Mutations in an antibody Fv directed at a bacterial EndoU nuclease domain

The Fv covered a patch of loops and adjoining helix on an EndoU nuclease domain-containing protein from Ruminococcus, a largely polar surface with an aromatic portion. All structures and binding changes reported here were computed, not measured.

Target: MFVEKHRVEELDEPVDVYNFHVEDYHTYFVGESAVWVHNSECKVSTSRRDHILEGEGPNDPGHGPNRGFGNSAFPDTWTDDYAIKAVEDVANSPNSTWRQSTGPGGGRNAPVTIGGPDANAPLTTRNGRPVRFIVEGRNHGLDVRVIVEPGGEGIVTGFPINR

Starting Fv: VH: QVQLQESGPGLVKPSETLSLTCSVSGASVSSASSIWIRQPAGKGLEWIGRFLNPDYISYNPSLRSRVTMSVDTSKNQFSLKLTSVTAADTAVYYCARTRGIFDLGIGFAYWGQGTLVTVSS VL: DIQMTQSPATLSASVGDRVSITCRASQSIYNQLAWYQQKPGKAPKLLIYKASTLQSGVPSRFSGSGSGSEFTLTISSLQPDDFAIYYCQQLKTDPETFGQGTKVEIK

Predicted starting complex, target first:
């Protein structure tokens, strides 16, 4: 198993989401390359934390525990930090399913892959916006959906899903 | 019934490492969150950290650079190390535990009796 | 960090009195608050969680109320066993901070 470092850009603020070049890094650097383990995993940024937990308004409620948001919320026995951990764990799990949601080739009929985006999927749309993926997994006793932009911010949002 | 018991040296010299262990009986150490709390004489309670599992360990930011928690499942124990201690670290140290592994926001249902650690030359 | 502020710091009361202790959070913690009782030389004991739910084995004279950023612990008829220090704790985010305590002492 081979691990390659993220390209880490130094920003003016301390909270960053690390984006990795899809195609290559969870998969291969063959030969003498160092093994990359999940200690450079995607994290939820401060602004995305607030979006996930609190939402954006009455018509865009959040998913945080103990806020009365109903079935789309994490369990009321959880803390906020544990809810965010569950989102991060699904996004970073090698067992989660990935399906391209936006951009060329995205949508309901896009290929489903395991542990990462389809190698043939674009990173940006035709107008330069990051492509989004629906990432789903069972973790912490829940089915969780996470929206991920590998060519952009990384984790965009996440929430439990009901069947 | 679940019981917790702190153990470790009662006296630690300045600049050295404070090491404490909490023995859990009546349940697996892995079946709930493990917590350390301290209380200086005549003062309030300070949350030190939580160990839920190897992938979720959280420390009070005020202590993060000096604190390490660990679990030994074979001995059914969890431990605290606090490095570079000063007189300000003199306190009664409590181990505590949640009711269950997913009862993170419920509070601490189980506590040890506490052990005094004095930092003095 | 979320700061928890209790009032009063000390409360003198007699057996049979109704007493109330207030806890304020520096931001909304919804209902994610616990109350503890601590007697001299003993560990804290959980009384109430999720602001108003009584822990098993705790006498019904204890009750909790409030939500958001202001919470109250009430003892409806103070008993000799209730002279102790009381702490609130927020459980919304790590570090799960405690209030500074309220001492309930005999008048």
């Amino acid at each position: 198993m081979f691990v390659e470092k993220h390209r880490v850009e130094e920003l003016d603020e301390p909270v960053d989401v690390y984006n990795f070049h899809v195609e290559d890094y969870h998969t291969y650097f063959v030969g003498e390359s160092a093994v990359w383990v999940h200690n450079s995993e995607c994290k939820v940024s401060t602004s995305r934390r607030d979006h996930i937990l609190e939402g954006e308004g009455p018509n865009d409620p959040g998913h945080g525990p103990n806020r009365g948001f109903g079935n789309s919320a994490f369990p009321d026995t959880w803390t906020d930090d544990y809810a965010i951990k569950a989102v991060e764990d699904v996004a970073n799990s090698p067992n989660s399913t990935w399906r391209q949601s936006t951009g060329p080739g995205g949508g309901r009929n896009a290929p489903v892959t395991i542990g990462g985006p389809d190698a043939n999927a674009p990173l940006t749309t035709r107008n330069g916006r990051p492509v989004r993926f629906i990432v789903e997994g069972r973790n912490h006793g829940l089915d969780v959906r996470v929206i991920v932009e590998p060519g952009g911010e990384g984790i965009v949002t996440g929430f439990p899903i009901n069947r | 019934q679940v019981q917790l018991q702190e153990s470790g040296p009662g006296l630690v010299k300045p600049s050295e490492t404070l090491s404490l262990t909490c023995s859990v009986s009546g349940a697996s150490v892995s079946s709930a969150s493990s917590i350390w709390i301290r209380q200086p004489a005549g003062k309030g309670l300070e949350w030190i950290g939580r160990f839920l599992n190897p992938d979720y360990i959280s420390y009070n930011p005020s202590l993060r650079s000096r604190v390490t928690m660990s679990v030994d499942t074979s001995k059914n124990q969890f431990s605290l190390k606090l490095t570079s201690v000063t007189a300000a670290d003199t306190a009664v140290y409590y181990c505590a535990r949640t009711r269950g592994i997913f009862d993170l926001g419920i509070g601490f249902a189980y506590w040890g009796q506490g052990t005094l650690v004095t930092v003095s030359s | 960090d979320i700061q928890m502020t209790q009032s009063p710091a000390t409360l003198s009361a007699s057996v049979g009195d109704r007493v109330s202790i207030t806890c304020r959070a520096s931001q909304s913690i919804y209902n994610q608050l616990a109350w503890y009782q601590q007697k001299p030389g003993k560990a804290p004991k959980l009384l109430i969680y999720k602001a108003s739910t009584l822990q098993s084995g705790v006498p019904s004279r204890f009750s909790g109320s409030g939500s958001g950023s202001e919470f109250t612990l009430t003892i409806s008829s103070l008993q000799p066993d209730d002279f102790a220090i009381y702490y609130c704790q927020q459980l919304k985010t790590d570090p799960e901070t405690f209030g500074q305590g309220t001492k309930v002492e005999i008048k």

Numbering is sequential along each chain. Residues marked VH or VL belong to the binder, and all others to the target. Each candidate was built from, and compared with, the best design so far, termed the working design.

(1) VH p.Ala32Gly/p.Phe102Leu with VL p.Tyr30Gln greatly decreased predicted affinity. VH Phe102 had packed against Tyr82 and His140, and VL Tyr30 had hydrogen-bonded to Glu54 and Arg67. VH Ala32 had no steady contact. The candidate could not be placed reliably on the target, leaving the cause unresolved.

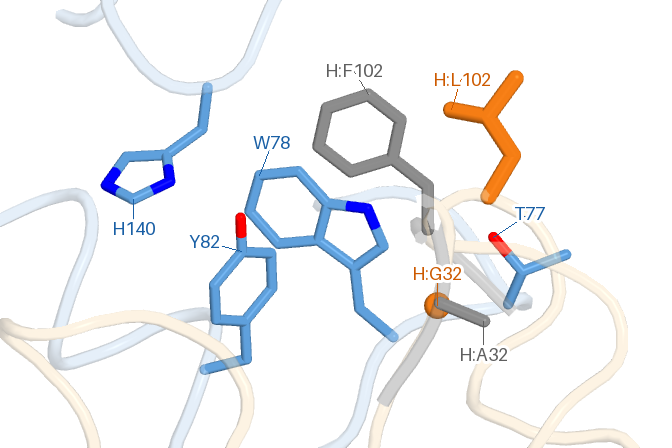
VH p.Ala32Gly/p.Phe102Leu overlaid on the earlier pose near Thr77, Trp78, Tyr82 and His140, with old side chains gray, new ones orange and target residues blue. Throughout, dashed lines are the polar contacts of just the one model drawn; some don't hold up in repeat predictions, and the text doesn't count them.

(2) For VH p.Leu52Glu/p.Phe102Glu with VL p.Glu96Gln, predicted binding strongly favored the working design. VH Leu52 and VH Phe102 had both rested on Tyr82, while VL Glu96 only grazed Thr79. No dependable pose emerged, plausibly because burying carboxylates against an aromatic ring is costly.

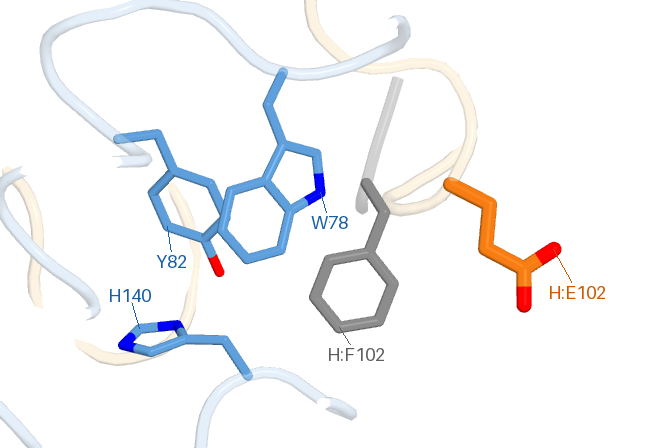
VH p.Phe102Glu overlaid on the earlier pose near Trp78, Tyr82 and His140.

(3) VH p.Ile106Leu with VL p.Tyr30Gln was predicted to make the Fv stick less tightly. VH Ile106 had packed against Thr77, and VL Tyr30 against Asn66 and Arg67. The new contacts were uncertain, so neither mutation could be singled out.

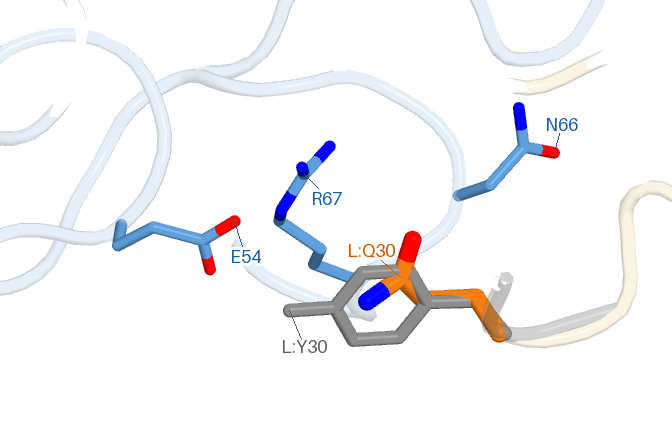
VL p.Tyr30Gln with Glu54, Asn66 and Arg67.

(4) VH p.Leu52Trp with VL p.Thr93Glu sharply lowered predicted affinity, and the pose was unresolved. Tryptophan may have been too bulky where VH Leu52 met Tyr82. VL Thr93 had brushed Arg49, Asp80 and Asp81, so glutamate there may also have been repelled by the aspartates.

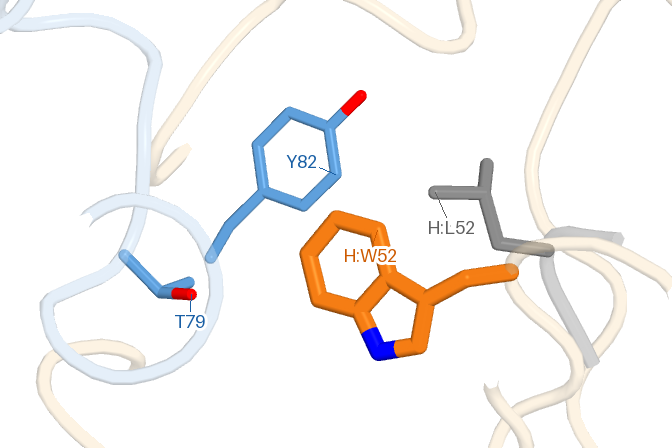
VH p.Leu52Trp overlaid on the earlier pose near Thr79 and Tyr82.

(5) Against VH p.Leu104His with VL p.Gln32Asn, the working design held a large predicted advantage. VH Leu104 had packed on Tyr82, and VL Gln32 had hydrogen-bonded to the Trp78 backbone. No reliable pose was found, but histidine may have suited the packing poorly, and the shorter asparagine may have lacked reach.

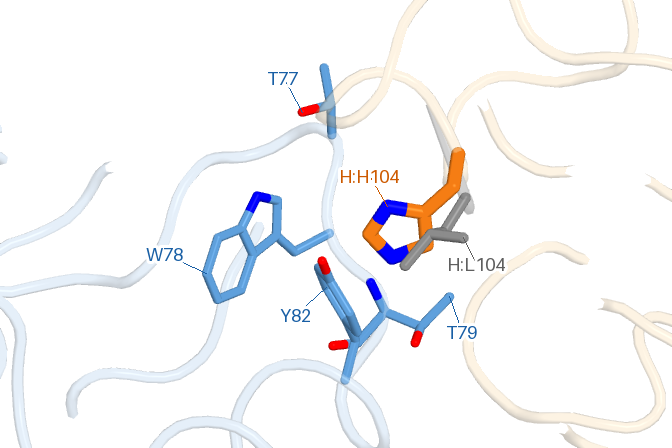
VH p.Leu104His with Thr77, Trp78, Thr79 and Tyr82.

(6) VL p.Tyr30Ala/p.Leu91Asn was predicted to loosen binding greatly. VL Leu91 had only skimmed Thr79, whereas VL Tyr30 had covered Asn66 and Arg67. Alanine probably offered too little surface to replace that packing, although the new arrangement was uncertain.

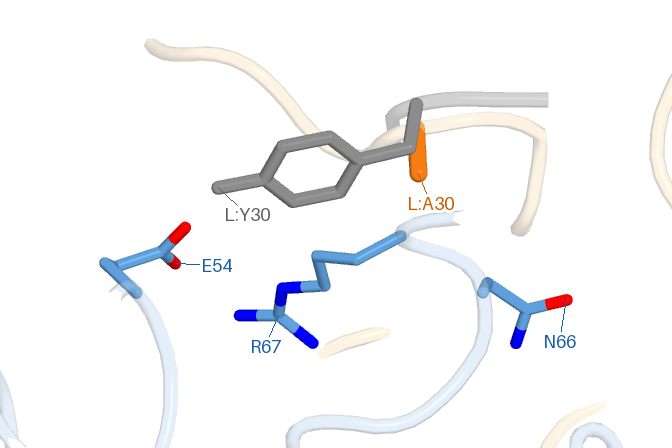
VL p.Tyr30Ala with Glu54, Asn66 and Arg67.

(7) VH p.Leu52Trp with VL p.Tyr30Phe markedly reduced predicted affinity and gave no trustworthy pose. Phenylalanine lacked the hydroxyl suited to bonding with Glu54 and Arg67. However, tryptophan beside Tyr82 was shared with candidate 4, making crowding there a plausible common cause.

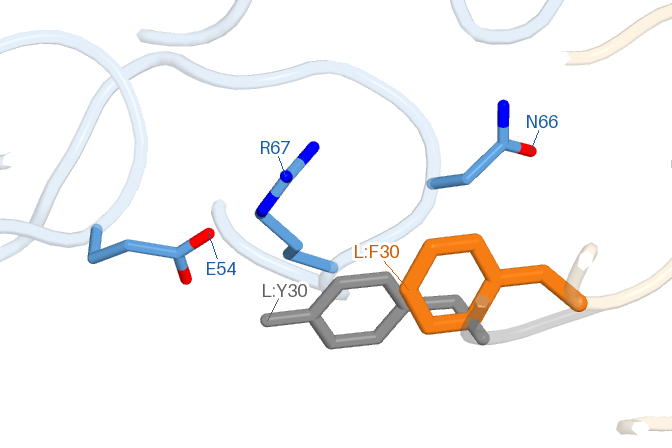
VL p.Tyr30Phe with Glu54, Asn66 and Arg67.

(8) For VH p.Tyr56His with VL p.Lys50Leu/p.Leu91Lys, the prediction heavily favored the working design. VH Tyr56 had lain against Tyr82 and Lys85, and VL Lys50 had hydrogen-bonded to Asn66 and the Asp76 backbone, which a leucine side chain cannot do. The mutations also introduced a charge near Thr79. Without a settled pose, their effects were inseparable.

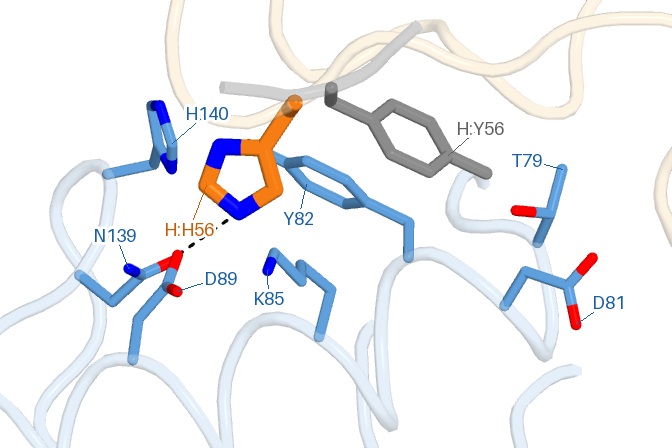
VH p.Tyr56His with Asp81, Tyr82, Lys85 and neighboring target residues.

(9) VH p.Ser58Ala/p.Phe102Leu was predicted to make the Fv stick much more tightly, and became the working design. VH Leu102 kept the backbone hydrogen bond to Thr77 and the packing on His140, but here lost the packing on Tyr82. VH position 58 had no steady contact before or after. These contacts did not explain the gain, though they showed that VH position 102 needed no ring.

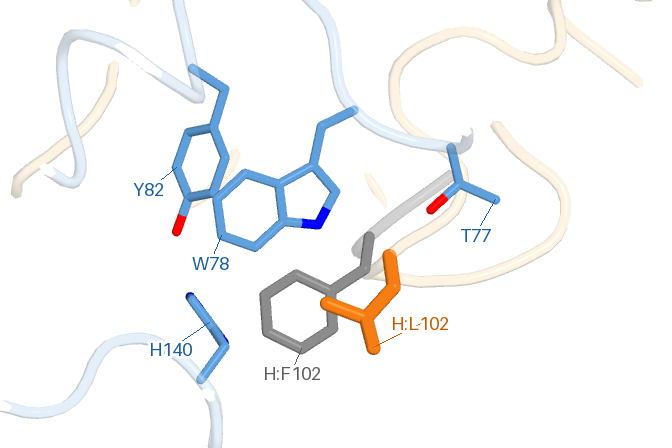
VH p.Phe102Leu with Thr77, Trp78, Tyr82 and His140.

(10) VH p.Ile106Leu with VL p.Tyr30Gln/p.Leu91Gln greatly decreased predicted affinity. In the working design, VL Tyr30 bonded to Glu54 and packed on Asn66 and Arg67, while VH Ile106 and VL Leu91 only grazed Thr77 and Thr79, respectively. The pose was unresolved, as in candidate 3, which shared two mutations.

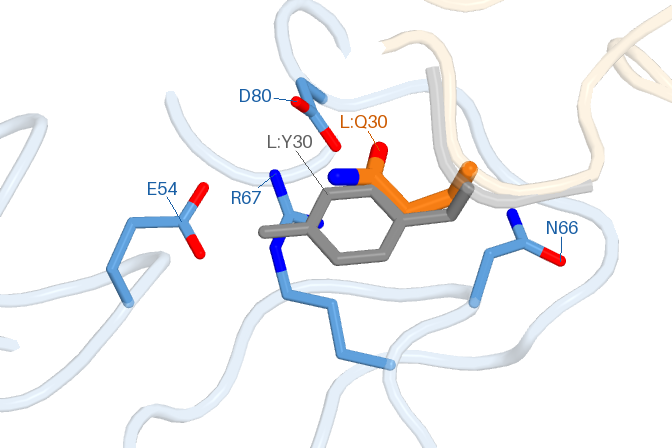
VL p.Tyr30Gln with Glu54, Asn66, Arg67 and Asp80.

(11) Against VH p.Tyr56Leu with VL p.Asp94Ser, the working design was far ahead in predicted binding, and no firm pose emerged. Leucine may have covered Tyr82 and Lys85 less well than tyrosine. Serine removed a like charge beside Asp81, but VL Asp94 had also packed on that residue and formed a backbone hydrogen bond with it.

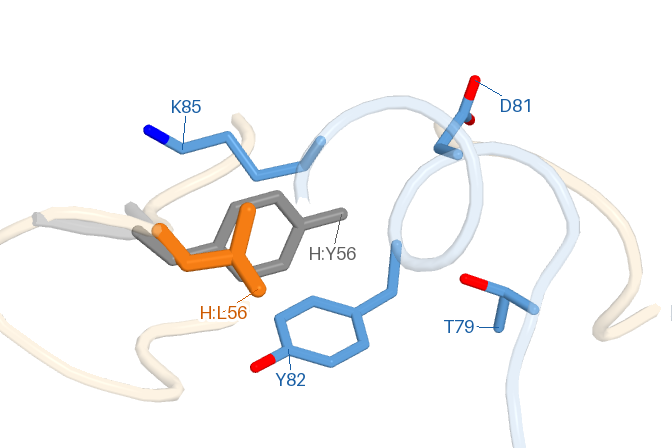
VH p.Tyr56Leu overlaid on the earlier pose near Thr79, Asp81, Tyr82 and Lys85.

(12) VH p.Leu104Tyr with VL p.Tyr30Arg was predicted to make binding much looser. The candidate could not be positioned reliably. A ring replacing VH Leu104 against Tyr82 may have disturbed its backbone pairing with Thr77, and the new arginine risked repulsion from Arg67.

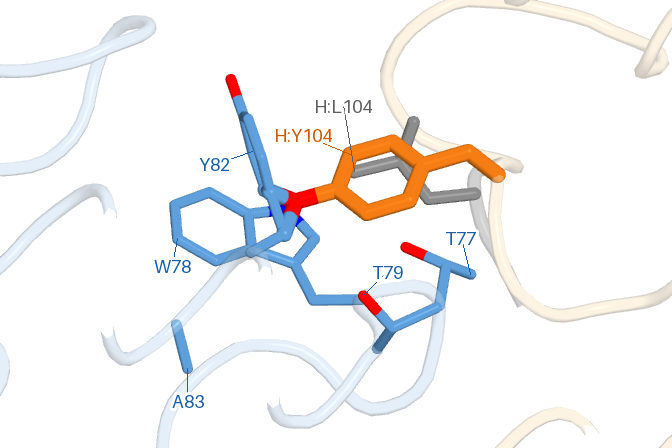
VH p.Leu104Tyr with Thr77, Trp78, Thr79, Tyr82 and Ala83.

(13) VL p.Tyr30Gln/p.Leu91Gln/p.Glu96Gln increased predicted affinity and was carried forward. VL Gln30 still packed on Asn66 and Arg67 but lacked the bond to Glu54. VL Gln91 and VL Gln96 touched Thr79 lightly, like their predecessors. The VL Gln32 bond to Trp78 and the VL Thr93 packing on Asp80 were lost, so contacts did not explain the gain. Unlike candidate 10, this one retained VH Ile106 and neutralized VL Glu96, which may have eased repulsion from nearby target aspartates.

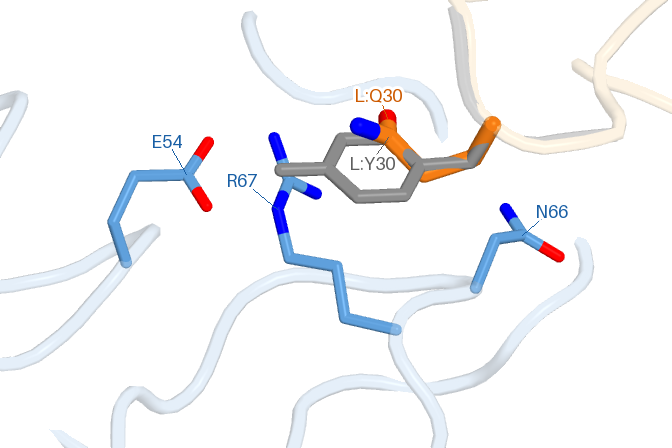
VL p.Tyr30Gln with Glu54, Asn66 and Arg67.

(14) For VH p.Leu52Ser/p.Tyr56Ser with VL p.Gln30Asn, predicted binding strongly favored the working design. The pose was uncertain, but the serines probably left Tyr82 and Lys85 poorly covered. Asparagine also shortened the side chain that had packed on Asn66 and Arg67.

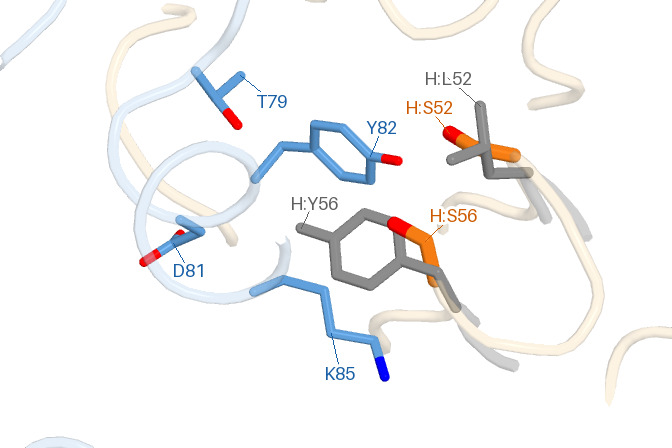
VH p.Leu52Ser/p.Tyr56Ser overlaid on the earlier pose near Thr79, Asp81, Tyr82 and Lys85.

(15) VH p.Ser34Gly/p.Ile106Leu was predicted to make the Fv stick far less tightly, with no dependable pose. VH Ser34 had no steady contact, and VH Ile106 only brushed Thr77, so contacts offered little explanation. Glycine may have made the first VH binding loop too flexible.

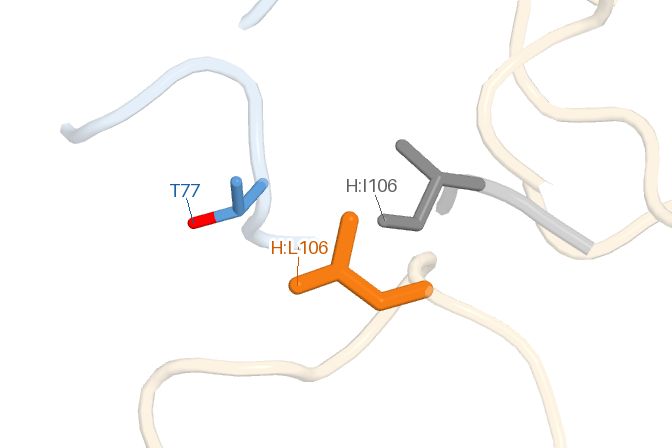
VH p.Ile106Leu with Thr77.

(16) VH p.Leu102Gln/p.Leu104Phe with VL p.Asp94His sharply lowered predicted affinity and left the pose unresolved. In the working design, VH Leu102 packed on Trp78, Tyr82 and His140, a setting probably unsuited to polar glutamine. Phenylalanine again put a ring at VH position 104, beside Tyr82, while histidine replaced the aspartate next to Asp81.

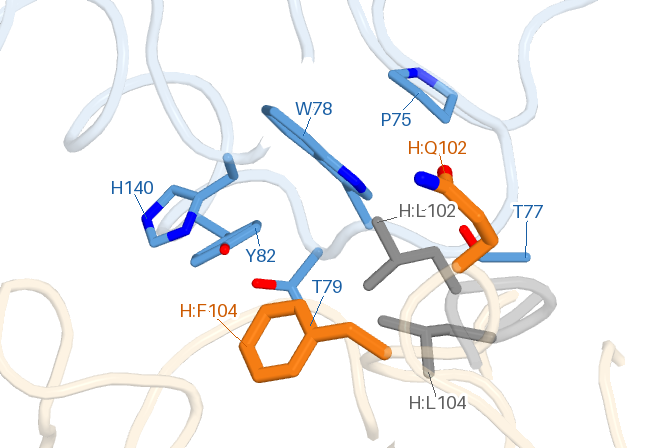
VH p.Leu102Gln/p.Leu104Phe with Thr77, Trp78, Tyr82, His140 and neighboring target residues.

(17) For VH p.Ile106Leu with VL p.Pro95His, the predicted advantage went to the candidate, which became the working design. VH Leu106 packed on Thr77, which isoleucine had only grazed. VL position 95 made no steady contact either way, but neighboring VL Asp94 gained a hydrogen bond to Thr79 and packing on Asp81. VH Leu104 gained packing on Thr79, and VL Lys92 lost a salt bridge with Asp80. Removing proline may have let its loop resettle. Since VH p.Ile106Leu also appeared in candidates 3, 10 and 15, its value may have depended on accompanying mutations.

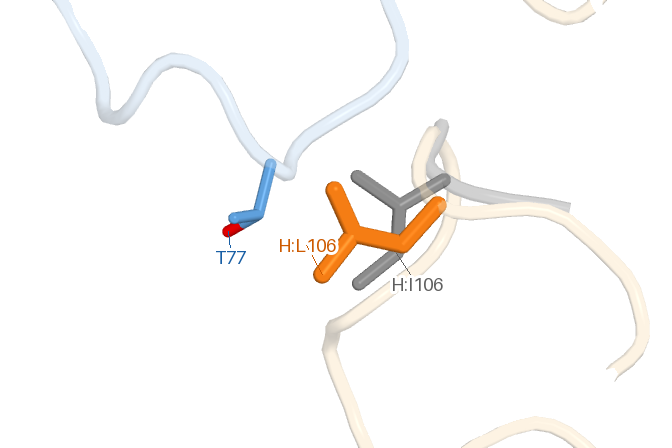
VH p.Ile106Leu with Thr77.

Candidate 17 was the best overall, with a confidently modelled interface and far stronger predicted binding than the starting Fv. It carried VH p.Ser58Ala/p.Phe102Leu/p.Ile106Leu and VL p.Tyr30Gln/p.Leu91Gln/p.Pro95His/p.Glu96Gln.

Final Fv: VH: QVQLQESGPGLVKPSETLSLTCSVSGASVSSASSIWIRQPAGKGLEWIGRFLNPDYIAYNPSLRSRVTMSVDTSKNQFSLKLTSVTAADTAVYYCARTRGILDLGLGFAYWGQGTLVTVSS VL: DIQMTQSPATLSASVGDRVSITCRASQSIQNQLAWYQQKPGKAPKLLIYKASTLQSGVPSRFSGSGSGSEFTLTISSLQPDDFAIYYCQQQKTDHQTFGQGTKVEIK

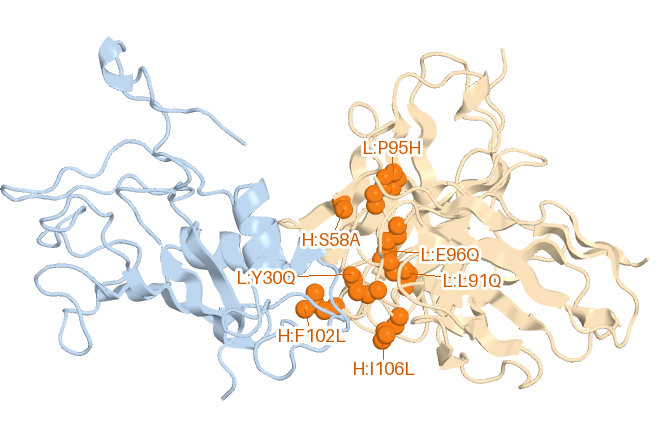
The final complex, with the target pale blue, the binder pale orange and side chains that differ from the start as orange spheres.

The predictions favored nonpolar packing around Tyr82, supplied by leucines at VH positions 52, 102 and 104 and by VH Tyr56, which also covered Lys85. VH Leu102, VH Leu104 and VH Gly105 anchored their loop to Thr77 through backbone hydrogen bonds, with VH Leu106 packed alongside. The polar side was served by VL Gln30 against Asn66 and Arg67, by VL Gln32 and VL Lys50 bonding to Asn66, and by VL Lys92 and VL Asp94 along Thr79, Asp80 and Asp81.

The predictions disfavored candidates with polar or charged replacements around Tyr82, rings at VH positions 52 or 104, or short side chains at VL position 30. Because every mutation was tested alongside others, these preferences remained inferences about combinations.